# Designing an antibody Fv against a DUF3343 domain-containing protein from Slackia

Target sequence: MTEDNFDISPFGDVRFVVTFPNTTSAMAFAAACEQNGVAGRLVPIPQSMHAGCGQAWSAPLSARAALQAVLAKPEVNYNECTIFEF

Starting Fv, with each chain numbered sequentially: VH: QVQLQQSGPGLVKPSQTLSLTCGISGDSIRRGIIALNWLRQSPSRGLEWLGRTFSIKGLPNDYAVSMKSRITINPDTSRNQFSLQLNSVTPEDTAVYYCARGISANLFIFYYYIEVWGRGTLVTVSS VL: QSVLTQPPSASGTPGQRVTISCSGSSSNMGSLIVNWYQQVPGKPPKLLIYYNNKRPSGVSDRFSGSKSGTSASLAISGLQSEDEADYYCEAYPIYSFESVFGGGTKLTVL

Here is the predicted structure of the unmutated complex.
Amino acid sequence: MTEDNFDISPFGDVRFVVTFPNTTSAMAFAAACEQNGVAGRLVPIPQSMHAGCGQAWSAPLSARAALQAVLAKPEVNYNECTIFEF
Amino acid sequence: QVQLQQSGPGLVKPSQTLSLTCGISGDSIRRGIIALNWLRQSPSRGLEWLGRTFSIKGLPNDYAVSMKSRITINPDTSRNQFSLQLNSVTPEDTAVYYCARGISANLFIFYYYIEVWGRGTLVTVSS
Amino acid sequence: QSVLTQPPSASGTPGQRVTISCSGSSSNMGSLIVNWYQQVPGKPPKLLIYYNNKRPSGVSDRFSGSKSGTSASLAISGLQSEDEADYYCEAYPIYSFESVFGGGTKLTVL
């Protein structure tokens, strides 16, 4: 089922996933999220993803506004933020 | 290649509800967030963003603050469409209305750009 | 509500480089991300530049974008008659998810 831009997953837990180039960046990001009340936690990076760090930040979709505020900070260092179904 | 096809009446009386539908066709595989927007354009107001809906359950719609008391955008994934309803219209709502498909990408997941625009539908609000 | 300011008009002759500015106030522009659209009369807008400086496939490398703080620029090099159009910038205020458009710049090719 790859034909449609409206492909909404009927399953699972869809979350924001932030990946990092290294462990230092991941830990700094996690600290920024905790300081700013962003829901989520570090989890092992999903196997279909590749990054320099083996951990990623997983956030619920309800955290969109708070997560955006942290991602917009020029001092945070991350590779990408995407959506992922666990 | 994605294409957008708009439909709806071109004339609406004051105090009534403006209703438009946008159909989406074509295939595009993207990893970002797909955002389905409504916009309008008039000589006096220029280009205005009205709101957006998402193909992902759990993401609430975004509406322009100026419009949110009167606007509803509904996705219809079974028909590959999304609609605009704007209540209590006045002649100031006369404009060309556009549906548009936007997308975000990995570094800027919450910052959309509009990749595809519909042709536009002139809606006139007049007695 | 955030405001993006563009000059209402710009002009140049074929072969010249023209720059169109887009400015937000620091108090109402929280986003560093700017998109640019071209609108030929009678047609819908078309994406020219996204994410400050990226070009979609099919857009000439004569078009380029840049951003510094709350100010952005669209540059058109090697100006051609078909570049005569309206140009709009778009940006996002932080925390609101609203899309905000500039008032547009009408480019005339002399």

All structures and binding outcomes here are computed predictions rather than measurements.

## Heavy-chain R101N and N106F

The first candidate changes heavy-chain R to N at position 101 and N to F at position 106, which appears in the model to impair binding severely. Both lie in CDR-H3. R101 has no stable target contact, but N106 hydrogen-bonds to target E80 and pairs backbones with target C81. Phenylalanine lacks the polar amide, a possible cost, though the candidate cannot be placed reliably and neither change is isolated.

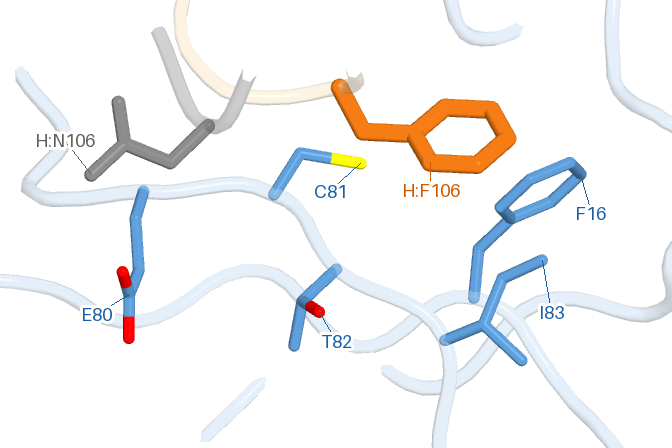
Heavy-chain N106F near target E80, C81 and T82, with the old side chain gray, the new one orange and target residues blue. Only one of the repeated predictions is pictured each time, with dashes for its possible hydrogen bonds; the text counts only contacts that most of the models share.

## Light-chain F97T

Carrying F to T at light-chain position 97, the binder is predicted to bind worse than the parent sequence. In CDR-L3, F97 lies against target R64, A65 and Q68. Threonine is smaller and polar, but its binding geometry is uncertain, so the contacts cannot tell us which property matters.

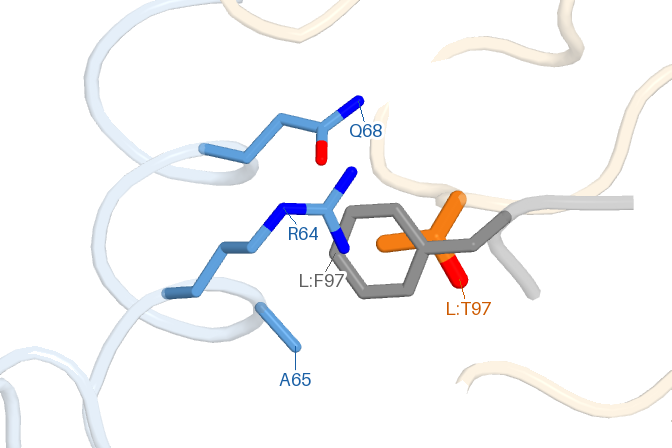
Light-chain F97T beside target R64, A65 and Q68.

## Heavy-chain F54W and light-chain I94S

With F to W at heavy-chain position 54 and I to S at light-chain position 94, the modeled complex seems more loosely bound. F54, in CDR-H2, only grazes target R64, and I94, in CDR-L3, has no lasting contact. No dependable structure emerges, and such sparse contacts leave the decline unexplained.

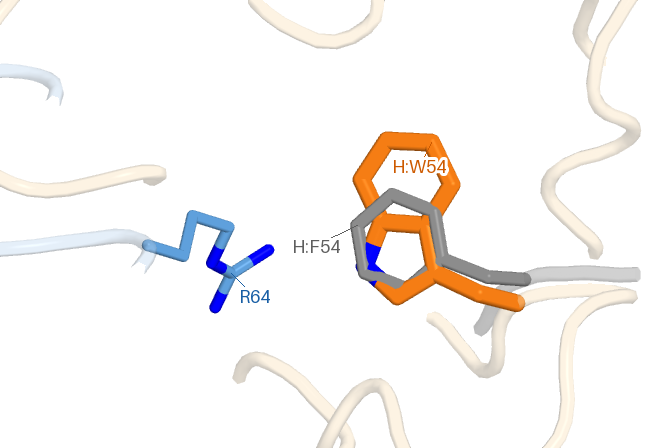
Heavy-chain F54W beside target R64.

## Heavy-chain G58Q and F110L

Modeled here are heavy-chain G to Q at position 58 and F to L at position 110, and they appear to impair binding. Q58, in CDR-H2, rests against target L61, which glycine only brushes. In CDR-H3, however, F110 spans target F16, R64, Q68 and L71, while leucine keeps just F16 and Q68. The smaller side chain may underfill this site, although either change could be responsible.

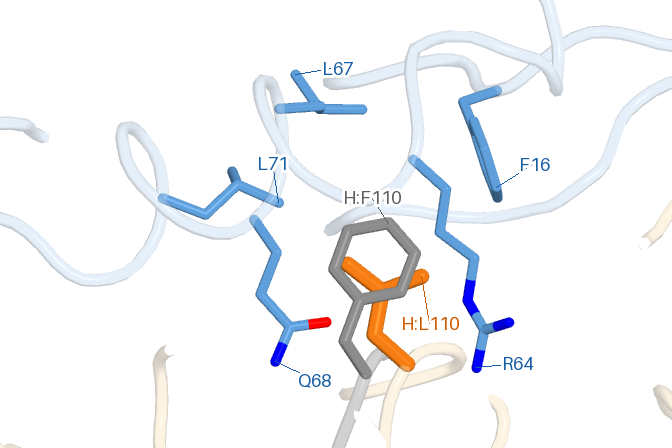
Heavy-chain F110L among target F16, R64, L67, Q68 and L71.

## Heavy-chain P60D and L107E

Carrying heavy-chain P to D at position 60 and L to E at position 107, the binder is expected to bind better than the parent sequence. In CDR-H2, P60 scarcely reaches target R64, whereas D60 hydrogen-bonds to it through the backbone. In CDR-H3, L107 skims target Y78 and N79, and E107 makes no steady contact.

Elsewhere, heavy-chain I56 gains target L61, heavy-chain G58 pairs backbones with target S62, and heavy-chain F110 reaches target C81. Replacing the rigid proline may let CDR-H2 settle closer, but the credit cannot be divided. Both changes enter the parent sequence.

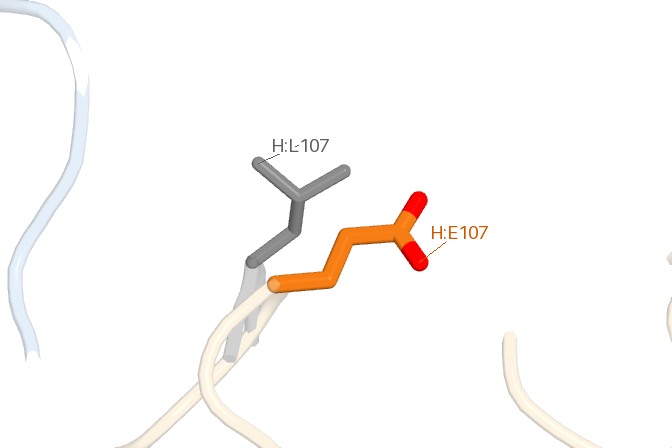
Heavy-chain L107E, with the old binder laid onto the new pose and no target residue close enough to draw.

## Heavy-chain F110Y

With F to Y at heavy-chain position 110, the predicted complex seems far more loosely bound. F110 nestles among target F16, R64, L67, Q68, L71 and C81, but tyrosine retains only Q68. The backbone pairing with target S62 disappears too, as does the hydrogen bond from heavy-chain Y111 to target Q68. This largely nonpolar site probably has no room or partner for an added hydroxyl.

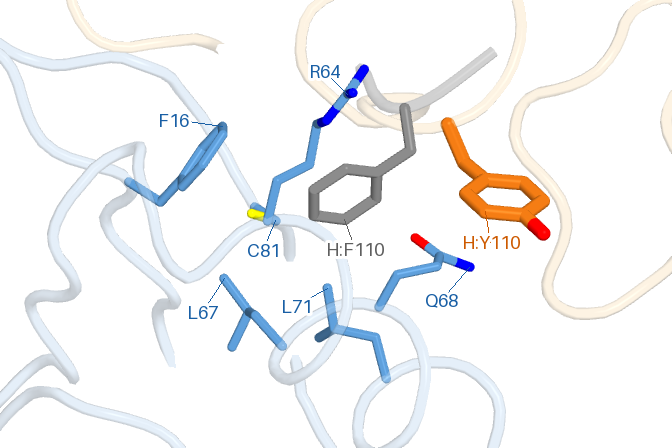
Heavy-chain F110Y among target F16, R64, L67, Q68, L71 and C81.

## Heavy-chain F110P

The next candidate has F to P at heavy-chain position 110, which is computed to impair binding sharply. The model finds no trustworthy placement for it. Proline is too short to replace the ring's contacts around target F16 and L71, and it constrains the loop backbone. Together, the substitutions here suggest a close fit for phenylalanine.

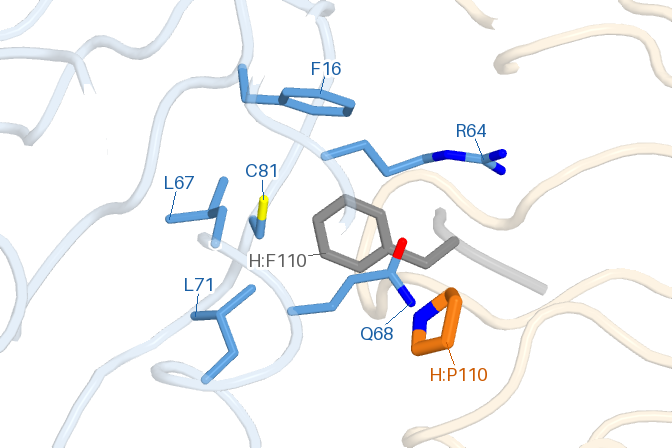
Heavy-chain F110P at the site formed by target F16, R64, L67, Q68, L71 and C81.

## Heavy-chain D27V

Carrying D to V at heavy-chain position 27, the binder is predicted to bind much like the parent sequence. D27, in CDR-H1, has no persistent contact, and valine merely brushes target D4. The position seems too peripheral for its charge to matter, and the change is not kept.

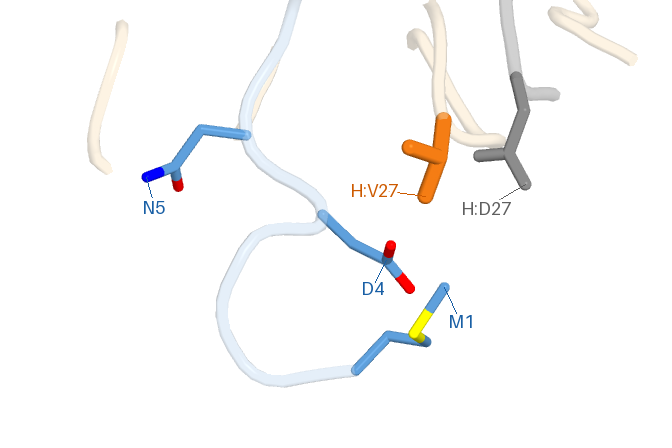
Heavy-chain D27V near target M1, D4 and N5.

## Heavy-chain I34V and I109T

With heavy-chain I to V at position 34 and I to T at position 109, the modeled complex seems much more loosely bound. V34, in CDR-H1, loses a faint contact with target D7. In CDR-H3, I109 sits against target strand residues C81 and I83, whereas threonine only grazes target Y78 and C81. The binder shifts, losing hydrogen bonds to target S62 and Q68. Reduced hydrophobic coverage of the strand is a plausible cause, though V34 may contribute.

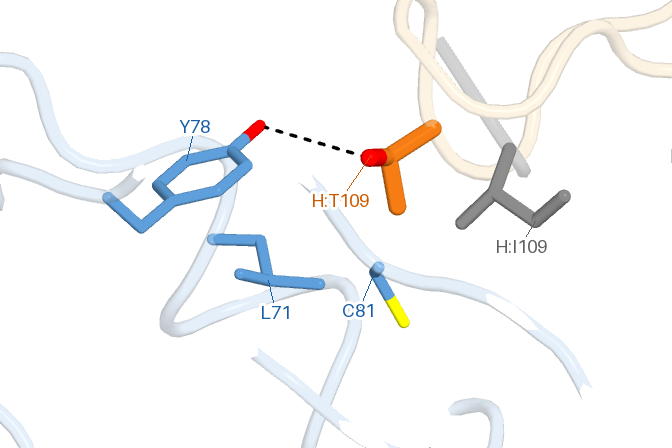
Heavy-chain I109T near target L71, Y78 and C81, with the old binder laid onto the new pose.

## Heavy-chain L59W and Y111L

Here the model evaluates heavy-chain L to W at position 59 and Y to L at position 111, which appear to impair binding greatly. L59, in CDR-H2, leans on target L61 and R64, while Y111, in CDR-H3, hydrogen-bonds to target Q68. Tryptophan may be too bulky, and leucine has no hydroxyl to offer, but without a reliable structure both explanations remain tentative.

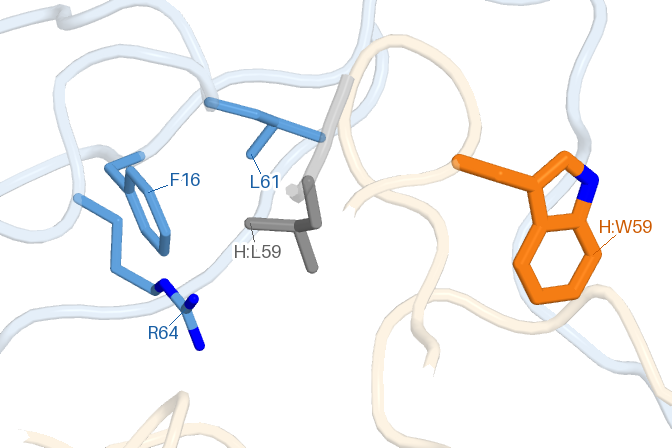
Heavy-chain L59W near target F16, L61 and R64, with the candidate laid onto the earlier design's pose.

## Heavy-chain R30Q and L59G

Carrying heavy-chain R to Q at position 30 and L to G at position 59, the binder is expected to bind far worse than the parent sequence. Position 30, in CDR-H1, holds no steady contact either way. Glycine gives up leucine's contacts with target L61 and R64, and the binder moves. Heavy-chain N106 trades a hydrogen bond to target T82 for one to the backbone of target I83, while heavy-chain F110 loses target L67. The missing leucine is the likelier cause, though it is not tested alone.

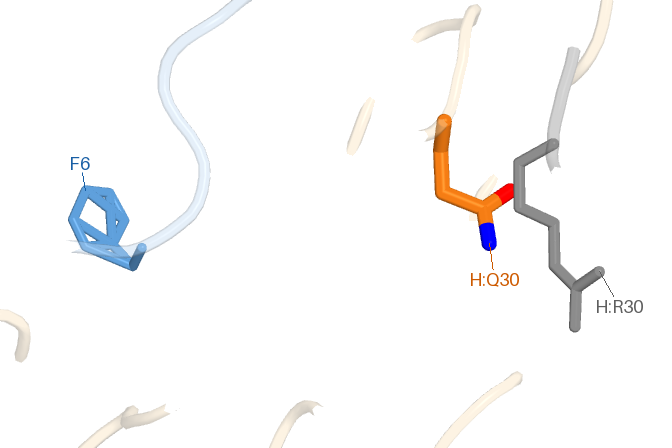
Heavy-chain R30Q near target F6.

## Heavy-chain I56F and L59F

With heavy-chain I to F at position 56 and L to F at position 59, the predicted complex seems far more loosely bound. I56, in CDR-H2, meets target I8, V14 and L61, beside L59 on target L61 and R64. The candidate's placement is unresolved, but the aromatic rings may crowd a surface that suits branched aliphatic side chains.

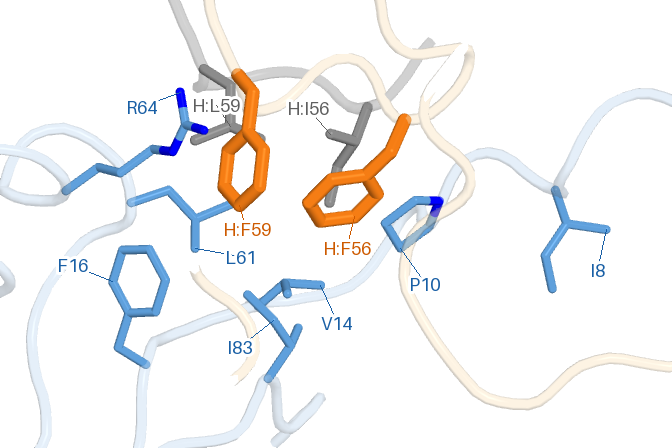
Heavy-chain I56F and L59F near target I8, V14, F16, L61 and R64.

## Heavy-chain I34P and S55D

This candidate has heavy-chain I to P at position 34 and S to D at position 55, and the pair appears in the model to impair binding. I34's light touch on target D7 vanishes, and position 55, in CDR-H2, has no stable contact before or after. The binder shifts: CDR-H3 gains contacts with target Y78, E80 and C81, while CDR-H2 loses target L61 and S62. The effect may be indirect, through loop shape.

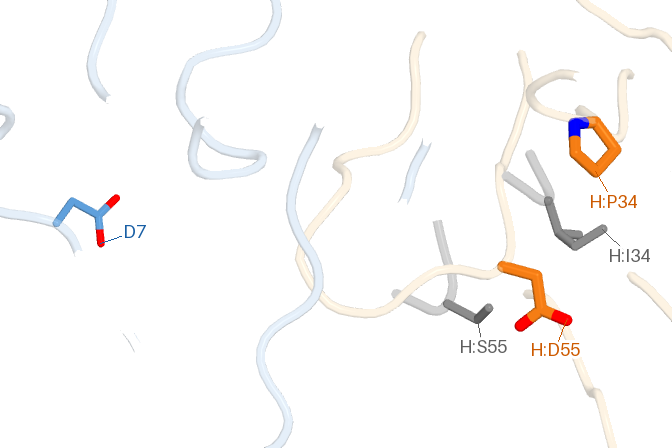
Heavy-chain S55D and I34P near target D7.

## Light-chain F97V

Carrying F to V at light-chain position 97, the binder is predicted to bind far better than the parent sequence. Valine abandons the ring's contacts with target R64, A65 and Q68, and the binder repositions. Heavy-chain F108 now lies against target Q68 and L71, and heavy-chain L59 reaches target F16. Some contacts go, including heavy-chain I56 with target L61 and the hydrogen bonds to target S62 and T82.

Removing the ring may permit a better overall fit. Size alone cannot explain it, since the similarly sized threonine fares worse, albeit in an earlier parent sequence. Valine's nonpolar character or the intervening heavy-chain changes may make the difference. V97 is carried forward.

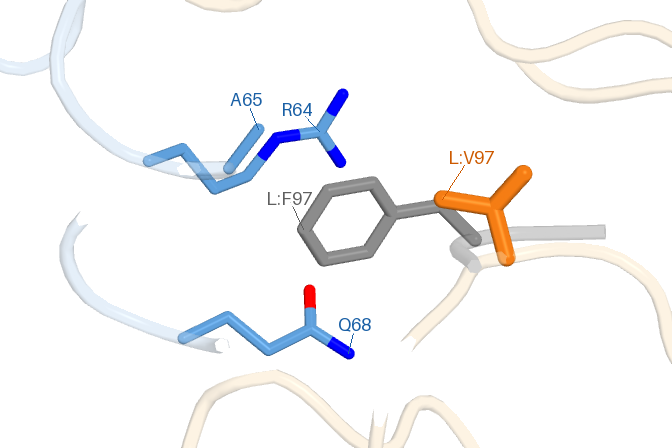
Light-chain F97V beside target R64, A65 and Q68.

## Heavy-chain F54Y

With F to Y at heavy-chain position 54, the modeled complex seems much more loosely bound. F54 now rests against target R64, and tyrosine hydrogen-bonds to it instead. The binder shifts, heavy-chain Y112 loses its own hydrogen bond to that arginine, and heavy-chain I24, L36 and T77 meet target F6. As tryptophan also hinted, enlarging this ring may disturb the arrangement around target R64, even when a new hydrogen bond forms.

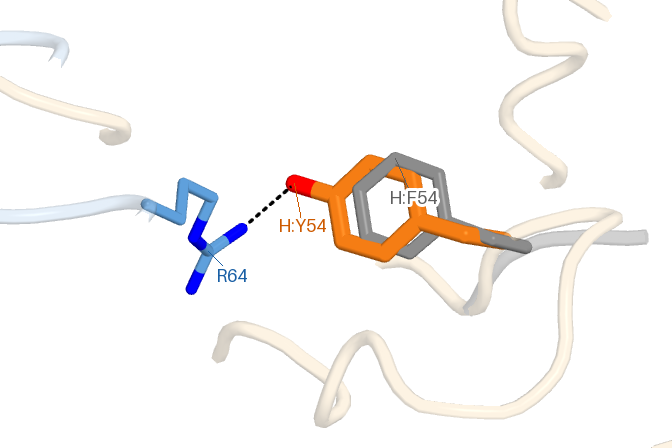
Heavy-chain F54Y beside target R64, with the old binder laid onto the new pose.

## The final design

The best design combines heavy-chain P60D and L107E with light-chain F97V. It has a confidently modeled interface and is predicted to bind far better than the starting Fv.

Final sequence: VH: QVQLQQSGPGLVKPSQTLSLTCGISGDSIRRGIIALNWLRQSPSRGLEWLGRTFSIKGLDNDYAVSMKSRITINPDTSRNQFSLQLNSVTPEDTAVYYCARGISANEFIFYYYIEVWGRGTLVTVSS VL: QSVLTQPPSASGTPGQRVTISCSGSSSNMGSLIVNWYQQVPGKPPKLLIYYNNKRPSGVSDRFSGSKSGTSASLAISGLQSEDEADYYCEAYPIYSVESVFGGGTKLTVL

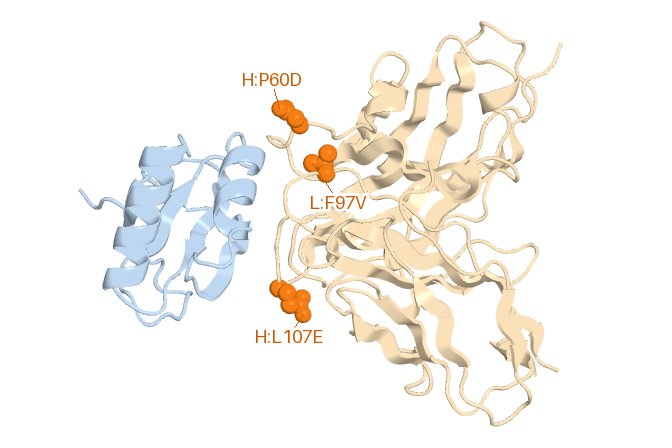
The whole final complex, with the target pale blue, the binder pale orange and side chains that differ from the start as orange spheres.

## What this target wants from a binder

The predictions favor hydrophobic coverage of target F16 and the neighboring helix. Phenylalanine at heavy-chain position 110 is the best-supported choice, contacting target F16, R64, L67, Q68 and L71. Heavy-chain F108 extends that coverage to target A72. Branched aliphatic residues appear to suit the adjoining surface, with heavy-chain I33 and I109 on the target's strands and heavy-chain L59 by target L61, though none is tested alone.

Target R64 is the modeled polar hub. It forms a salt bridge with heavy-chain framework D62, hydrogen-bonds to heavy-chain Y112 and, through the backbone, D60, and rests against heavy-chain F54. On the light chain, I94 and S96 make backbone hydrogen bonds with target Q68, Y95 covers target A72, and valine is favored at position 97.

The predictions disfavor tyrosine at heavy-chain positions 54 and 110, and proline at 110. Less certainly, because the changes come in pairs, they disfavor aromatics at heavy-chain positions 56 and 59 and smaller side chains at 59, 109 and 110.